Editing a minibinder against acyl carrier protein

The target is a bacterial acyl carrier protein, a small protein that shuttles growing acyl chains between enzymes. Its site is a largely helical surface where hydrophobic side chains lie beside a serine, a threonine and several acidic residues.

Target sequence: MIEARERIRTYIVENFLFGDDRGLDDSTSFLDSGIIDSTGILELIGFLEDSFALKVADDELVPENLDSIDCLVRFMALKKAP

Starting binder: SREREERERRRRALLEMRVERMRERYSSPEDYEELKDTIRKMEVLLDYFKRGESEADRERYEDLLYNYRKAKEILEELERMR

Predicted structure:
Amino acid sequence: MIEARERIRTYIVENFLFGDDRGLDDSTSFLDSGIIDSTGILELIGFLEDSFALKVADDELVPENLDSIDCLVRFMALKKAP
Amino acid sequence: SREREERERRRRALLEMRVERMRERYSSPEDYEELKDTIRKMEVLLDYFKRGESEADRERYEDLLYNYRKAKEILEELERMR
């Protein structure tokens, strides 16, 4: 999951922060910080599904799973667990 | 105030950028089913933000609702192409 964390971080910095990673750490809330707006969440989900070959179910589509790098890494670890 | 008006202008500019990205991503009849899935996810998130009690959740709901309505318009355009 270290590689997934870095891929997610890179995507967010490039697509929502335009290369500037100041103000982003792994526990930063995307919605509360304004780094990712409510419609940007859907773009993030598309990136995850495409890049990691996974599907986000309707009942998983909640900010508790998606609202920080830490949340995303934890969510993805659960999806890949044996 | 000038700061509030500038923040609002930037927010509207981001909304329009996301609509334009949707038009580019969902531009041909082959994209119809993917857009339907995206719209379904928008509906899940709309319900989530509607239940929130904060001013931020209301703003997130309104922004997402705007994009949702535009996504529905794009879906109708793709429908006519099929």
């Amino acid at each position: 999951m270290i590689e997934a964390r870095e891929r997610i971080r890179t995507y967010i910095v490039e697509n929502f922060l335009f290369g500037d990673d100041r103000g982003l750490d792994d526990s930063t809330s995307f919605l509360d910080s304004g780094i990712i707006d409510s419609t940007g969440i859907l773009e993030l989900i598309g990136f995850l599904e495409d890049s990691f070959a996974l599907k986000v179910a309707d009942d998983e589509l909640v900010p508790e799973n998606l609202d920080s790098i830490d949340c995303l890494v934890r969510f993805m670890a659960l999806k890949k667990a044996p | 105030s000038r700061e509030r008006e500038e923040r609002e202008r930037r927010r509207r500019a981001l909304l329009e950028m996301r609509v334009e990205r949707m038009r580019e991503r969902y531009s041909s009849p082959e994209d119809y089913e993917e857009l339907k899935d995206t719209i379904r996810k928008m509906e899940v998130l709309l319900d989530y933000f509607k239940r929130g009690e904060s001013e931020a959740d209301r703003e997130r709901y309104e922004d997402l609702l705007y994009n949702y309505r535009k996504a529905k318009e794009i879906l109708e355009e793709l429908e006519r192409m099929r």

The binder's second helix lies across the target's Leu42 and Leu61, while its first and third helices meet the region around the target's Ser38 and Thr39. All structures and binding outcomes here are computed, not measured. Each mutant carries edits to the parent, meaning the best binder so far.

1. With arginine 25 to asparagine, methionine 42 to tyrosine and tyrosine 48 to arginine, is binding tightened or loosened? Greatly loosened, by prediction. In the parent, Arg25 pairs with target Asp50, Met42 touches target Leu42, and Tyr48 rests on target Val62 and Pro63 while hydrogen-bonding to Glu64. The mutant cannot be placed reliably, so which change matters most is unknown.

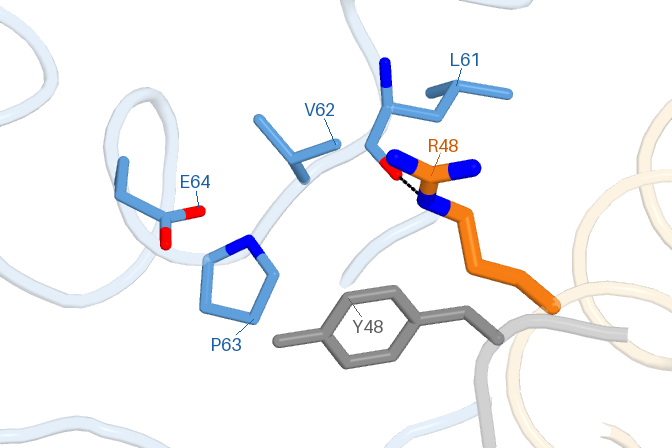
Tyrosine 48 to arginine, with the old side chain gray, the new one orange, and target Leu61, Val62, Pro63 and Glu64 blue. These views use one predicted model apiece and draw its polar contacts as dashes; some don't hold up in repeat predictions, and the text doesn't count them.

2. What impact do arginine 18 to histidine and leucine 45 to glutamate have on binding strength? Predicted strength decreases. The binder sits differently, and His18 only grazes target Ser38, whereas Arg18 forms salt bridges with target Asp37 and Glu43. Glu45 loses the leucine's contacts with target Ile41, Leu42 and Leu61, a greasy patch probably ill suited to a charge.

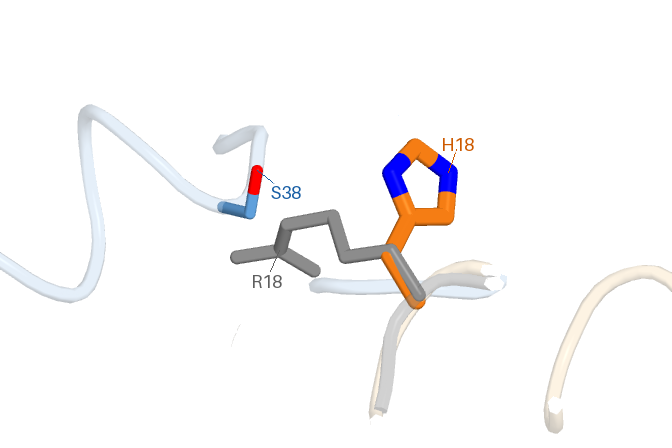
Arginine 18 to histidine near target Ser38, with the old binder laid onto the new pose.

3. Are arginine 40 to alanine, lysine 41 to histidine and leucine 64 to alanine affinity-enhancing, affinity-reducing or affinity-neutral? Strongly affinity-reducing, as modelled. No dependable pose emerges. The parent's Arg40 and Lys41 pair with target Asp58 and Glu49, and its Leu64 touches target Thr39, so lost charge and lost bulk may both contribute.

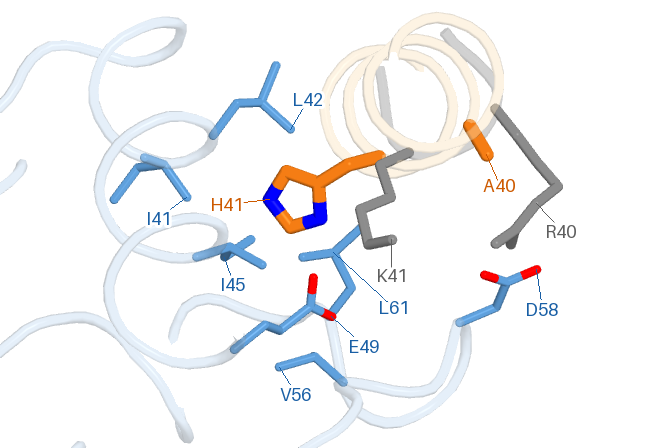
Lysine 41 to histidine and arginine 40 to alanine, laid onto the parent's pose near target Glu49, Asp58 and Leu61.

4. Would the mutant with lysine 41 to asparagine and phenylalanine 49 to aspartate bind more tightly or more loosely than the parent? Far more loosely, the prediction says. Its placement is uncertain, but asparagine cannot form a salt bridge with target Glu49, and aspartate puts a charge where a ring meets target Leu31 and Ser38.

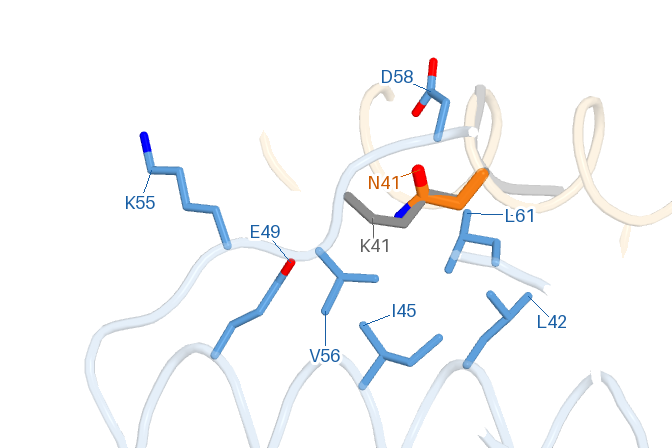
Lysine 41 to asparagine near target Ile45, Glu49 and Leu61.

5. What do glutamate 8 to leucine and glutamate 20 to arginine do to the interaction? Nothing notable is predicted, and the parent stays. Both positions are in the binder's first helix, and neither steadily touches the target before or after, which probably explains the indifference.

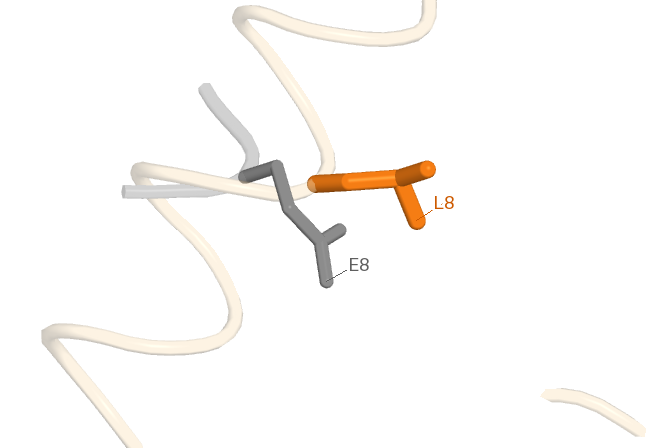
Glutamate 8 to leucine, with no target residue close enough to draw.

6. Is the binder worse after methionine 42 to valine, valine 44 to glutamine, arginine 60 to isoleucine and leucine 64 to threonine? Yes, it is predicted to bind worse. Val42 still meets target Leu42, but Gln44 loses target Leu61, and Ile60 cannot pair with target Asp32. The pose shifts, and the binder's Lys41 loses its salt bridge. New polar contacts, including Thr64 with target Ser38 and Arg10 with target Asp20, apparently do not compensate.

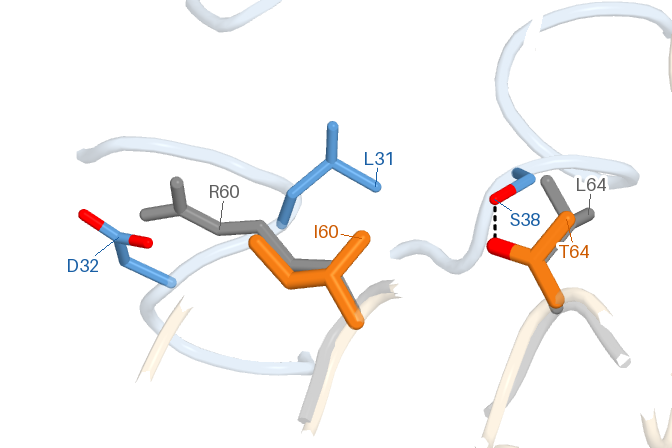
Arginine 60 to isoleucine and leucine 64 to threonine near target Leu31, Asp32 and Ser38, with the old binder laid onto the new pose.

7. With arginine 21 to alanine, tyrosine 48 to arginine, arginine 60 to methionine and leucine 64 to methionine, is binding tightened or loosened? Much loosened, by the look of the model. No trustworthy pose is found. The edits remove the partners of target Glu43 and Asp32, along with the ring over target Val62 and Pro63, and any of these could matter.

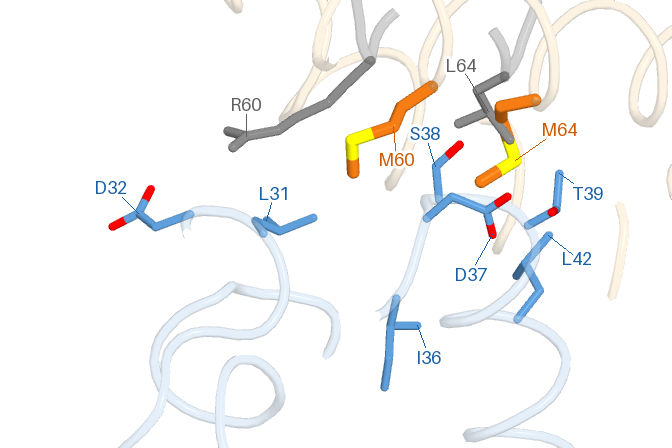
Arginine 60 to methionine and leucine 64 to methionine near target Leu31, Asp32, Ser38 and Thr39.

8. How do leucine 14 to methionine, phenylalanine 49 to tyrosine and glutamate 53 to glycine affect binding strength? Predicted strength increases, and this mutant becomes the parent. Tyr49 keeps an aromatic ring and adds a hydrogen bond to target Ser38. Met14 brushes target Gly34 and Ile35, while Gly53, in a loop, makes no lasting contact. The hydrogen bond may help, though it is not tested alone, and some contacts lapse, including binder Arg18 with target Glu43.

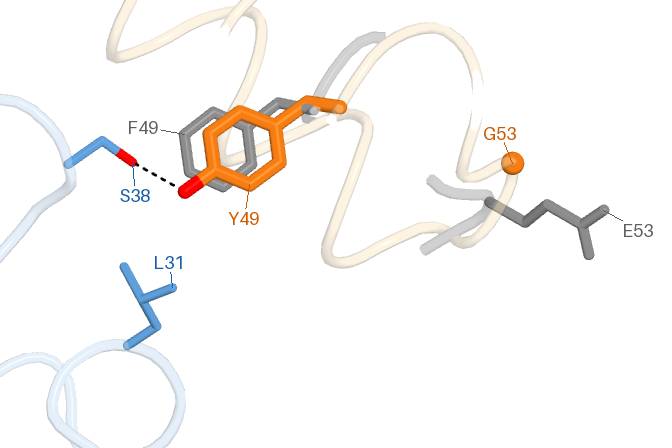
Phenylalanine 49 to tyrosine and glutamate 53 to glycine, with target Leu31 and Ser38.

9. How would you categorise arginine 18 to glutamate, arginine 40 to lysine, methionine 42 to leucine and arginine 60 to asparagine? As sharply reducing predicted affinity. The mutant has no reliable pose. The parent's Arg18 and Arg60 pair with target Asp37 and Asp32, so reversing one charge and removing the other seem likelier causes than the two milder edits.

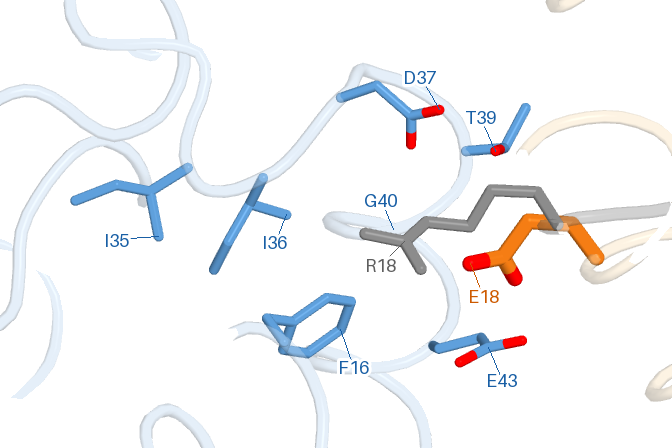
Arginine 18 to glutamate near target Phe16, Asp37, Thr39 and Glu43.

10. Would methionine 14 to proline with leucine 64 to asparagine bind more tightly or more loosely than the parent? Far more loosely, as computed. Asn64 hydrogen-bonds to target Ser38, but binder Lys41 loses target Glu49, and binder Tyr48 loses target Val62 and Glu64. Proline may distort the first helix and disturb the fit further away.

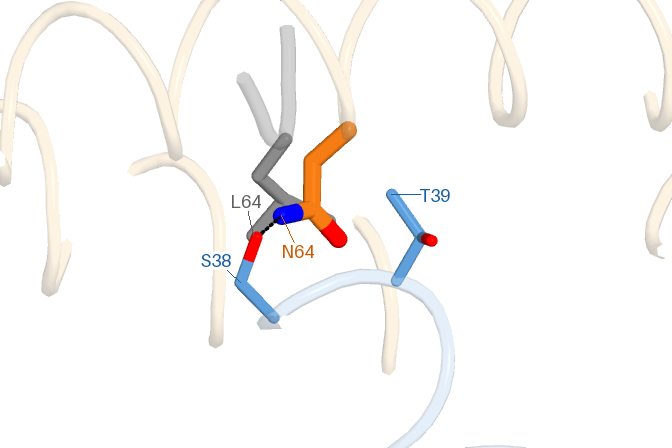
Leucine 64 to asparagine beside target Ser38 and Thr39.

11. What do valine 19 to alanine, arginine 21 to histidine, glutamate 55 to glutamine and arginine 60 to histidine do to the interaction? They tighten it in the model, and all are carried forward. His21 hydrogen-bonds to target Glu43 in place of a salt bridge, and His60 keeps target Leu31 while giving up Asp32. Ala19 and Gln55 make no steady contact. Binder Met14 settles against target Ile35, Ile36 and Asp37, which may offset the two lost charge pairs.

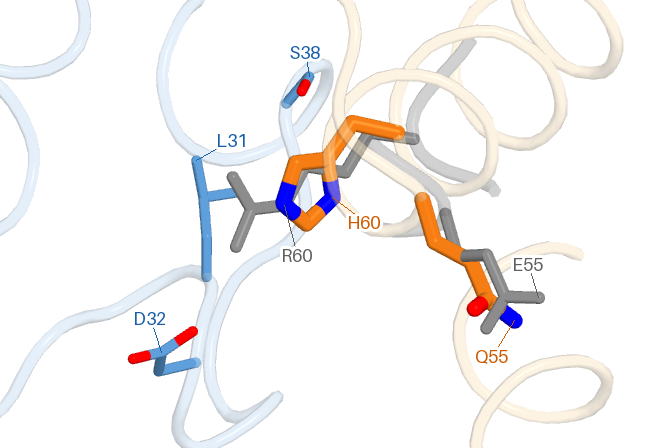
Arginine 60 to histidine and glutamate 55 to glutamine, with target Leu31, Asp32 and Ser38.

12. Is the binder worse after leucine 15 to methionine, arginine 18 to lysine, valine 44 to alanine and tyrosine 49 to phenylalanine? Yes, its predicted binding is far worse. Lys18 still pairs with target Asp37 but loses Phe16, Thr39, Gly40 and Glu43, suggesting that arginine offers shape as well as charge. Ala44 falls short of target Leu61, Phe49 cannot hydrogen-bond to target Ser38, and the binder's Met14 loses its packing. Met15 makes no stable contact.

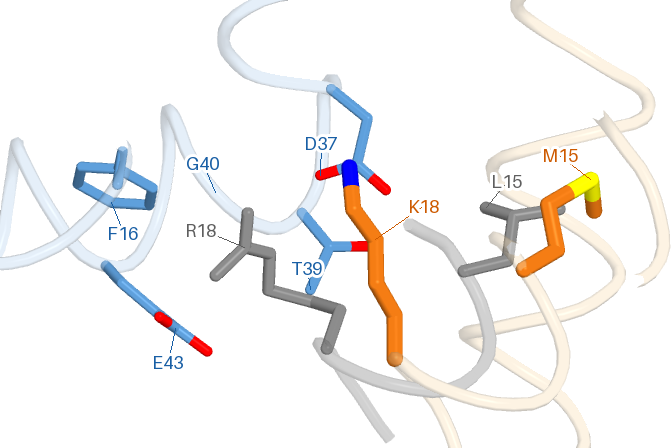
Arginine 18 to lysine and leucine 15 to methionine near target Phe16, Asp37, Thr39 and Glu43.

13. With arginine 7 to histidine and leucine 15 to arginine, is binding tightened or loosened? Tightened, by prediction, making this the new parent. The contacts do not explain it. His7 has no steady partner, Arg15 only skims target Asp37 as the leucine does, and the binder's Met14 and Arg18 each lose contacts. Positive charge near the target's Asp37 might help.

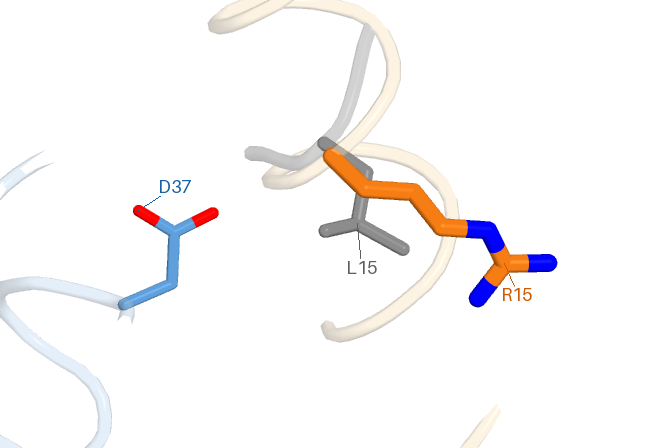
Leucine 15 to arginine near target Asp37.

14. What is the impact of methionine 14 to lysine, arginine 18 to alanine, lysine 41 to arginine and leucine 64 to valine? Computed binding strength decreases. Lys14 and Arg41 add hydrogen bonds to the target's backbone, but Ala18 retains only target Thr39, and Val64 scarcely reaches target Ser38. The lost packing and the lost salt bridge to target Asp37 plausibly outweigh the gains.

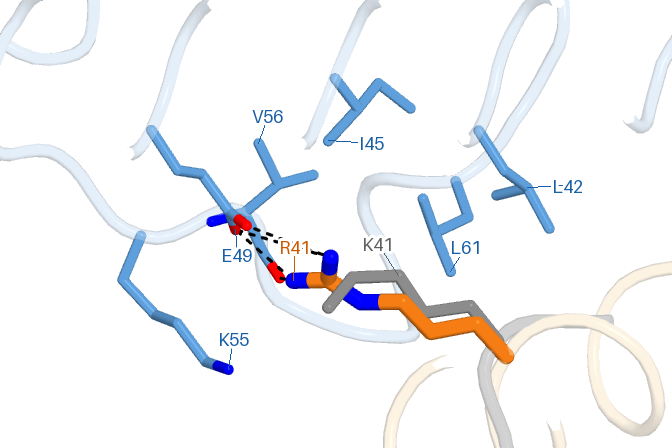
Lysine 41 to arginine near target Leu42, Glu49, Val56 and Leu61.

15. Do tyrosine 48 to arginine and leucine 64 to phenylalanine enhance affinity, reduce it or leave it alone? They greatly reduce it, as modelled. Phe64 spreads over target Ser38, Thr39 and Leu42, while Arg48 trades the contacts with target Val62, Pro63 and Glu64 for a hydrogen bond to the backbone of Leu61. Losing the tyrosine is the likelier cause, consistent with mutants 1 and 7, although none isolates it.

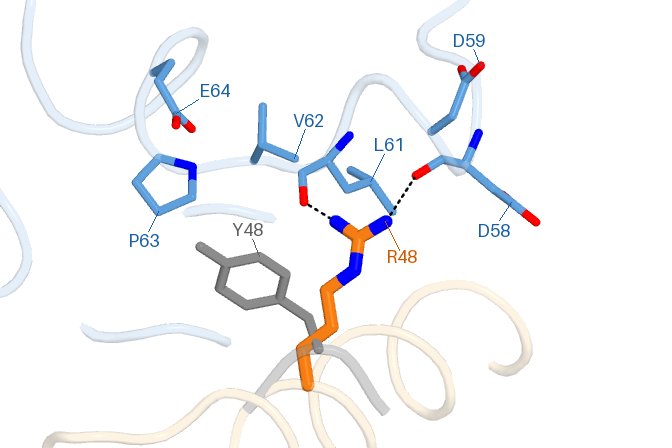
Tyrosine 48 to arginine near target Leu61, Val62, Pro63 and Glu64.

16. Would the mutant with methionine 14 to arginine and histidine 60 to arginine bind more tightly or more loosely? More loosely, according to the prediction. Arg14 meets target Gly34 instead of Asp37, and Arg60 regains the salt bridge to target Asp32. The contacts give no clear cause, but an extra charge pair evidently guarantees no gain.

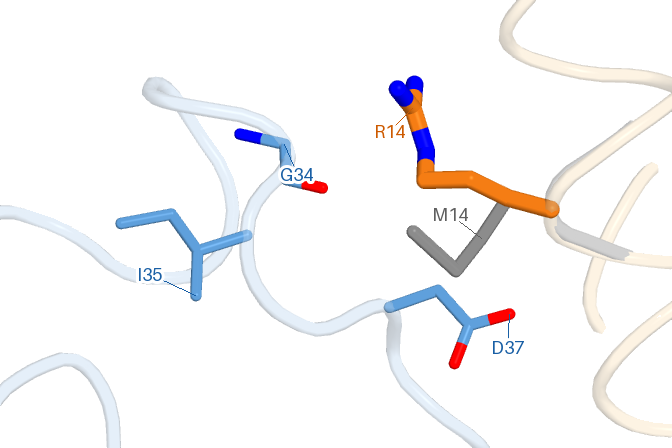
Methionine 14 to arginine near target Gly34, Ile35 and Asp37.

17. What happens to the interaction with leucine 45 to phenylalanine, tyrosine 49 to lysine and leucine 64 to phenylalanine? It is expected to loosen greatly. With no credible pose, the reasons are guesses: the new rings may crowd target Leu42 and Ser38, and a flexible lysine may stand in poorly for the tyrosine against that serine.

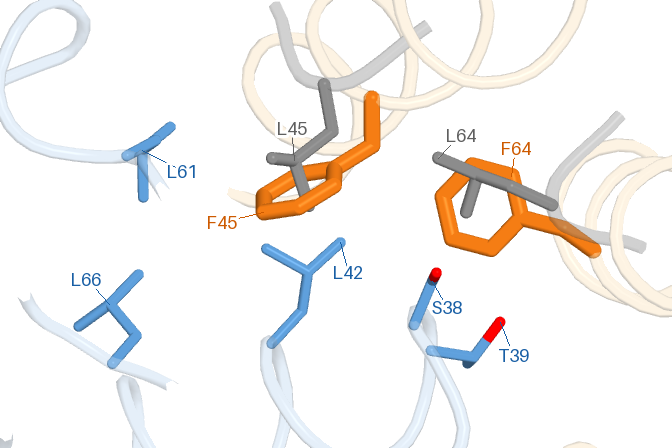
Leucine 45 to phenylalanine and leucine 64 to phenylalanine near target Ser38, Thr39, Leu42 and Leu61.

18. Is the binder worse after valine 44 to isoleucine and histidine 60 to glycine? Yes, it binds far worse in the model. Ile44 keeps the valine's contacts with target Asp58 and Leu61, whereas Gly60 loses target Leu31. That points toward the glycine, which could also destabilise the third helix, though the extra bulk of isoleucine cannot be ruled out.

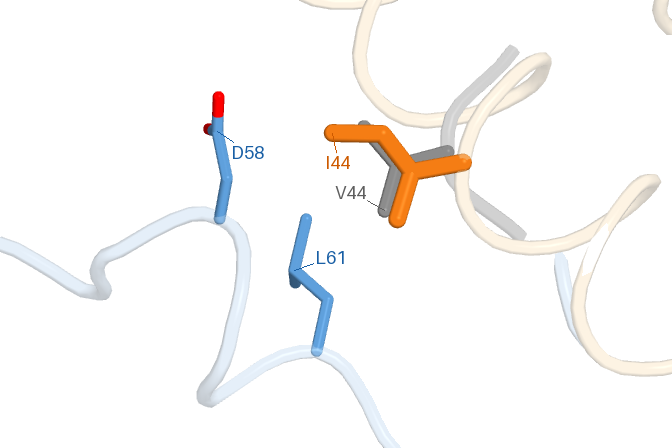
Valine 44 to isoleucine beside target Asp58 and Leu61.

19. With methionine 14 to lysine, methionine 17 to alanine, methionine 22 to valine and arginine 40 to threonine, is binding tightened or loosened? Loosened, by prediction. Lys14 contacts target Gly34 instead of Asp37, Ala17 loses a faint touch on target Phe18, and Val22 remains marginal. Thr40 gives up the salt bridge to target Asp58, a plausible cost even though binder Arg18 regains target Glu43.

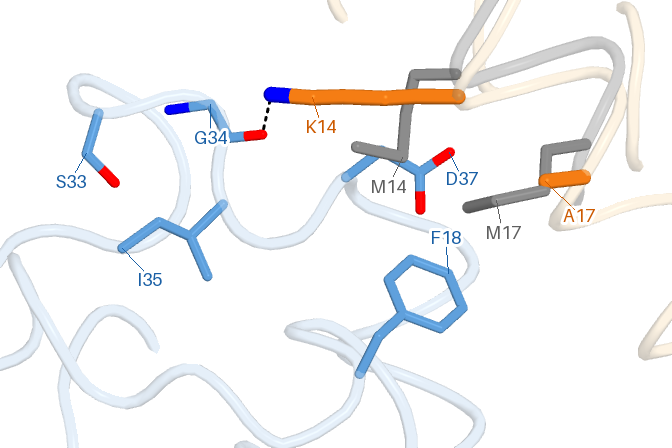
Methionine 14 to lysine and methionine 17 to alanine near target Phe18, Gly34 and Asp37.

The best design overall is mutant 13, which also carries the edits of mutants 8 and 11. It is predicted to bind far better than the start, with a confidently modelled interface.

Final binder: SREREEHERRRRAMREMRAEHMRERYSSPEDYEELKDTIRKMEVLLDYYKRGGSQADREHYEDLLYNYRKAKEILEELERMR

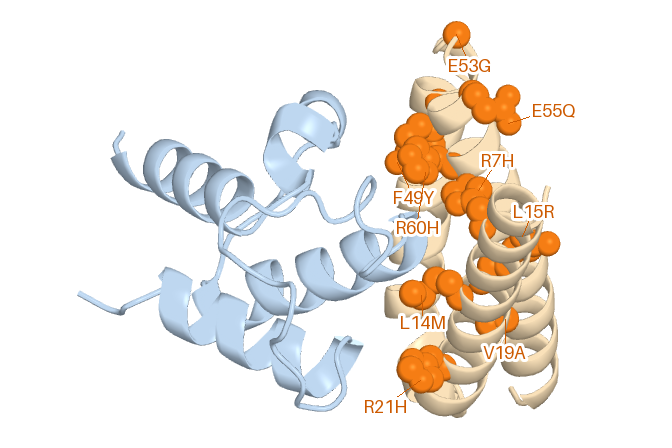
The final complex, with the target pale blue, the binder pale orange and side chains that differ from the start as orange spheres.

What does this target want from a binder? On the second helix, the predictions favor moderately sized hydrophobic side chains, Met42, Val44 and Leu45, over target Leu42 and Leu61. Beside them, the binder's positive Arg40 and Lys41 meet target Asp58 and Glu49. Two binder tyrosines combine packing with hydrogen bonding: Tyr48 at target Val62, Pro63 and Glu64, and Tyr49 at target Ser38.

On the other helices, they favor Arg18 reaching target Phe16, Asp37, Thr39 and Gly40, with the uncharged Met14 nearby, His60 against target Leu31, and Leu64 against target Ser38. They disfavor replacing the binder's Arg18, putting arginine at its position 48, acids at 45 or 49, proline or a positive charge at 14, or glycine at 60. Every mutant combines edits, so these preferences are inferred from groups of changes.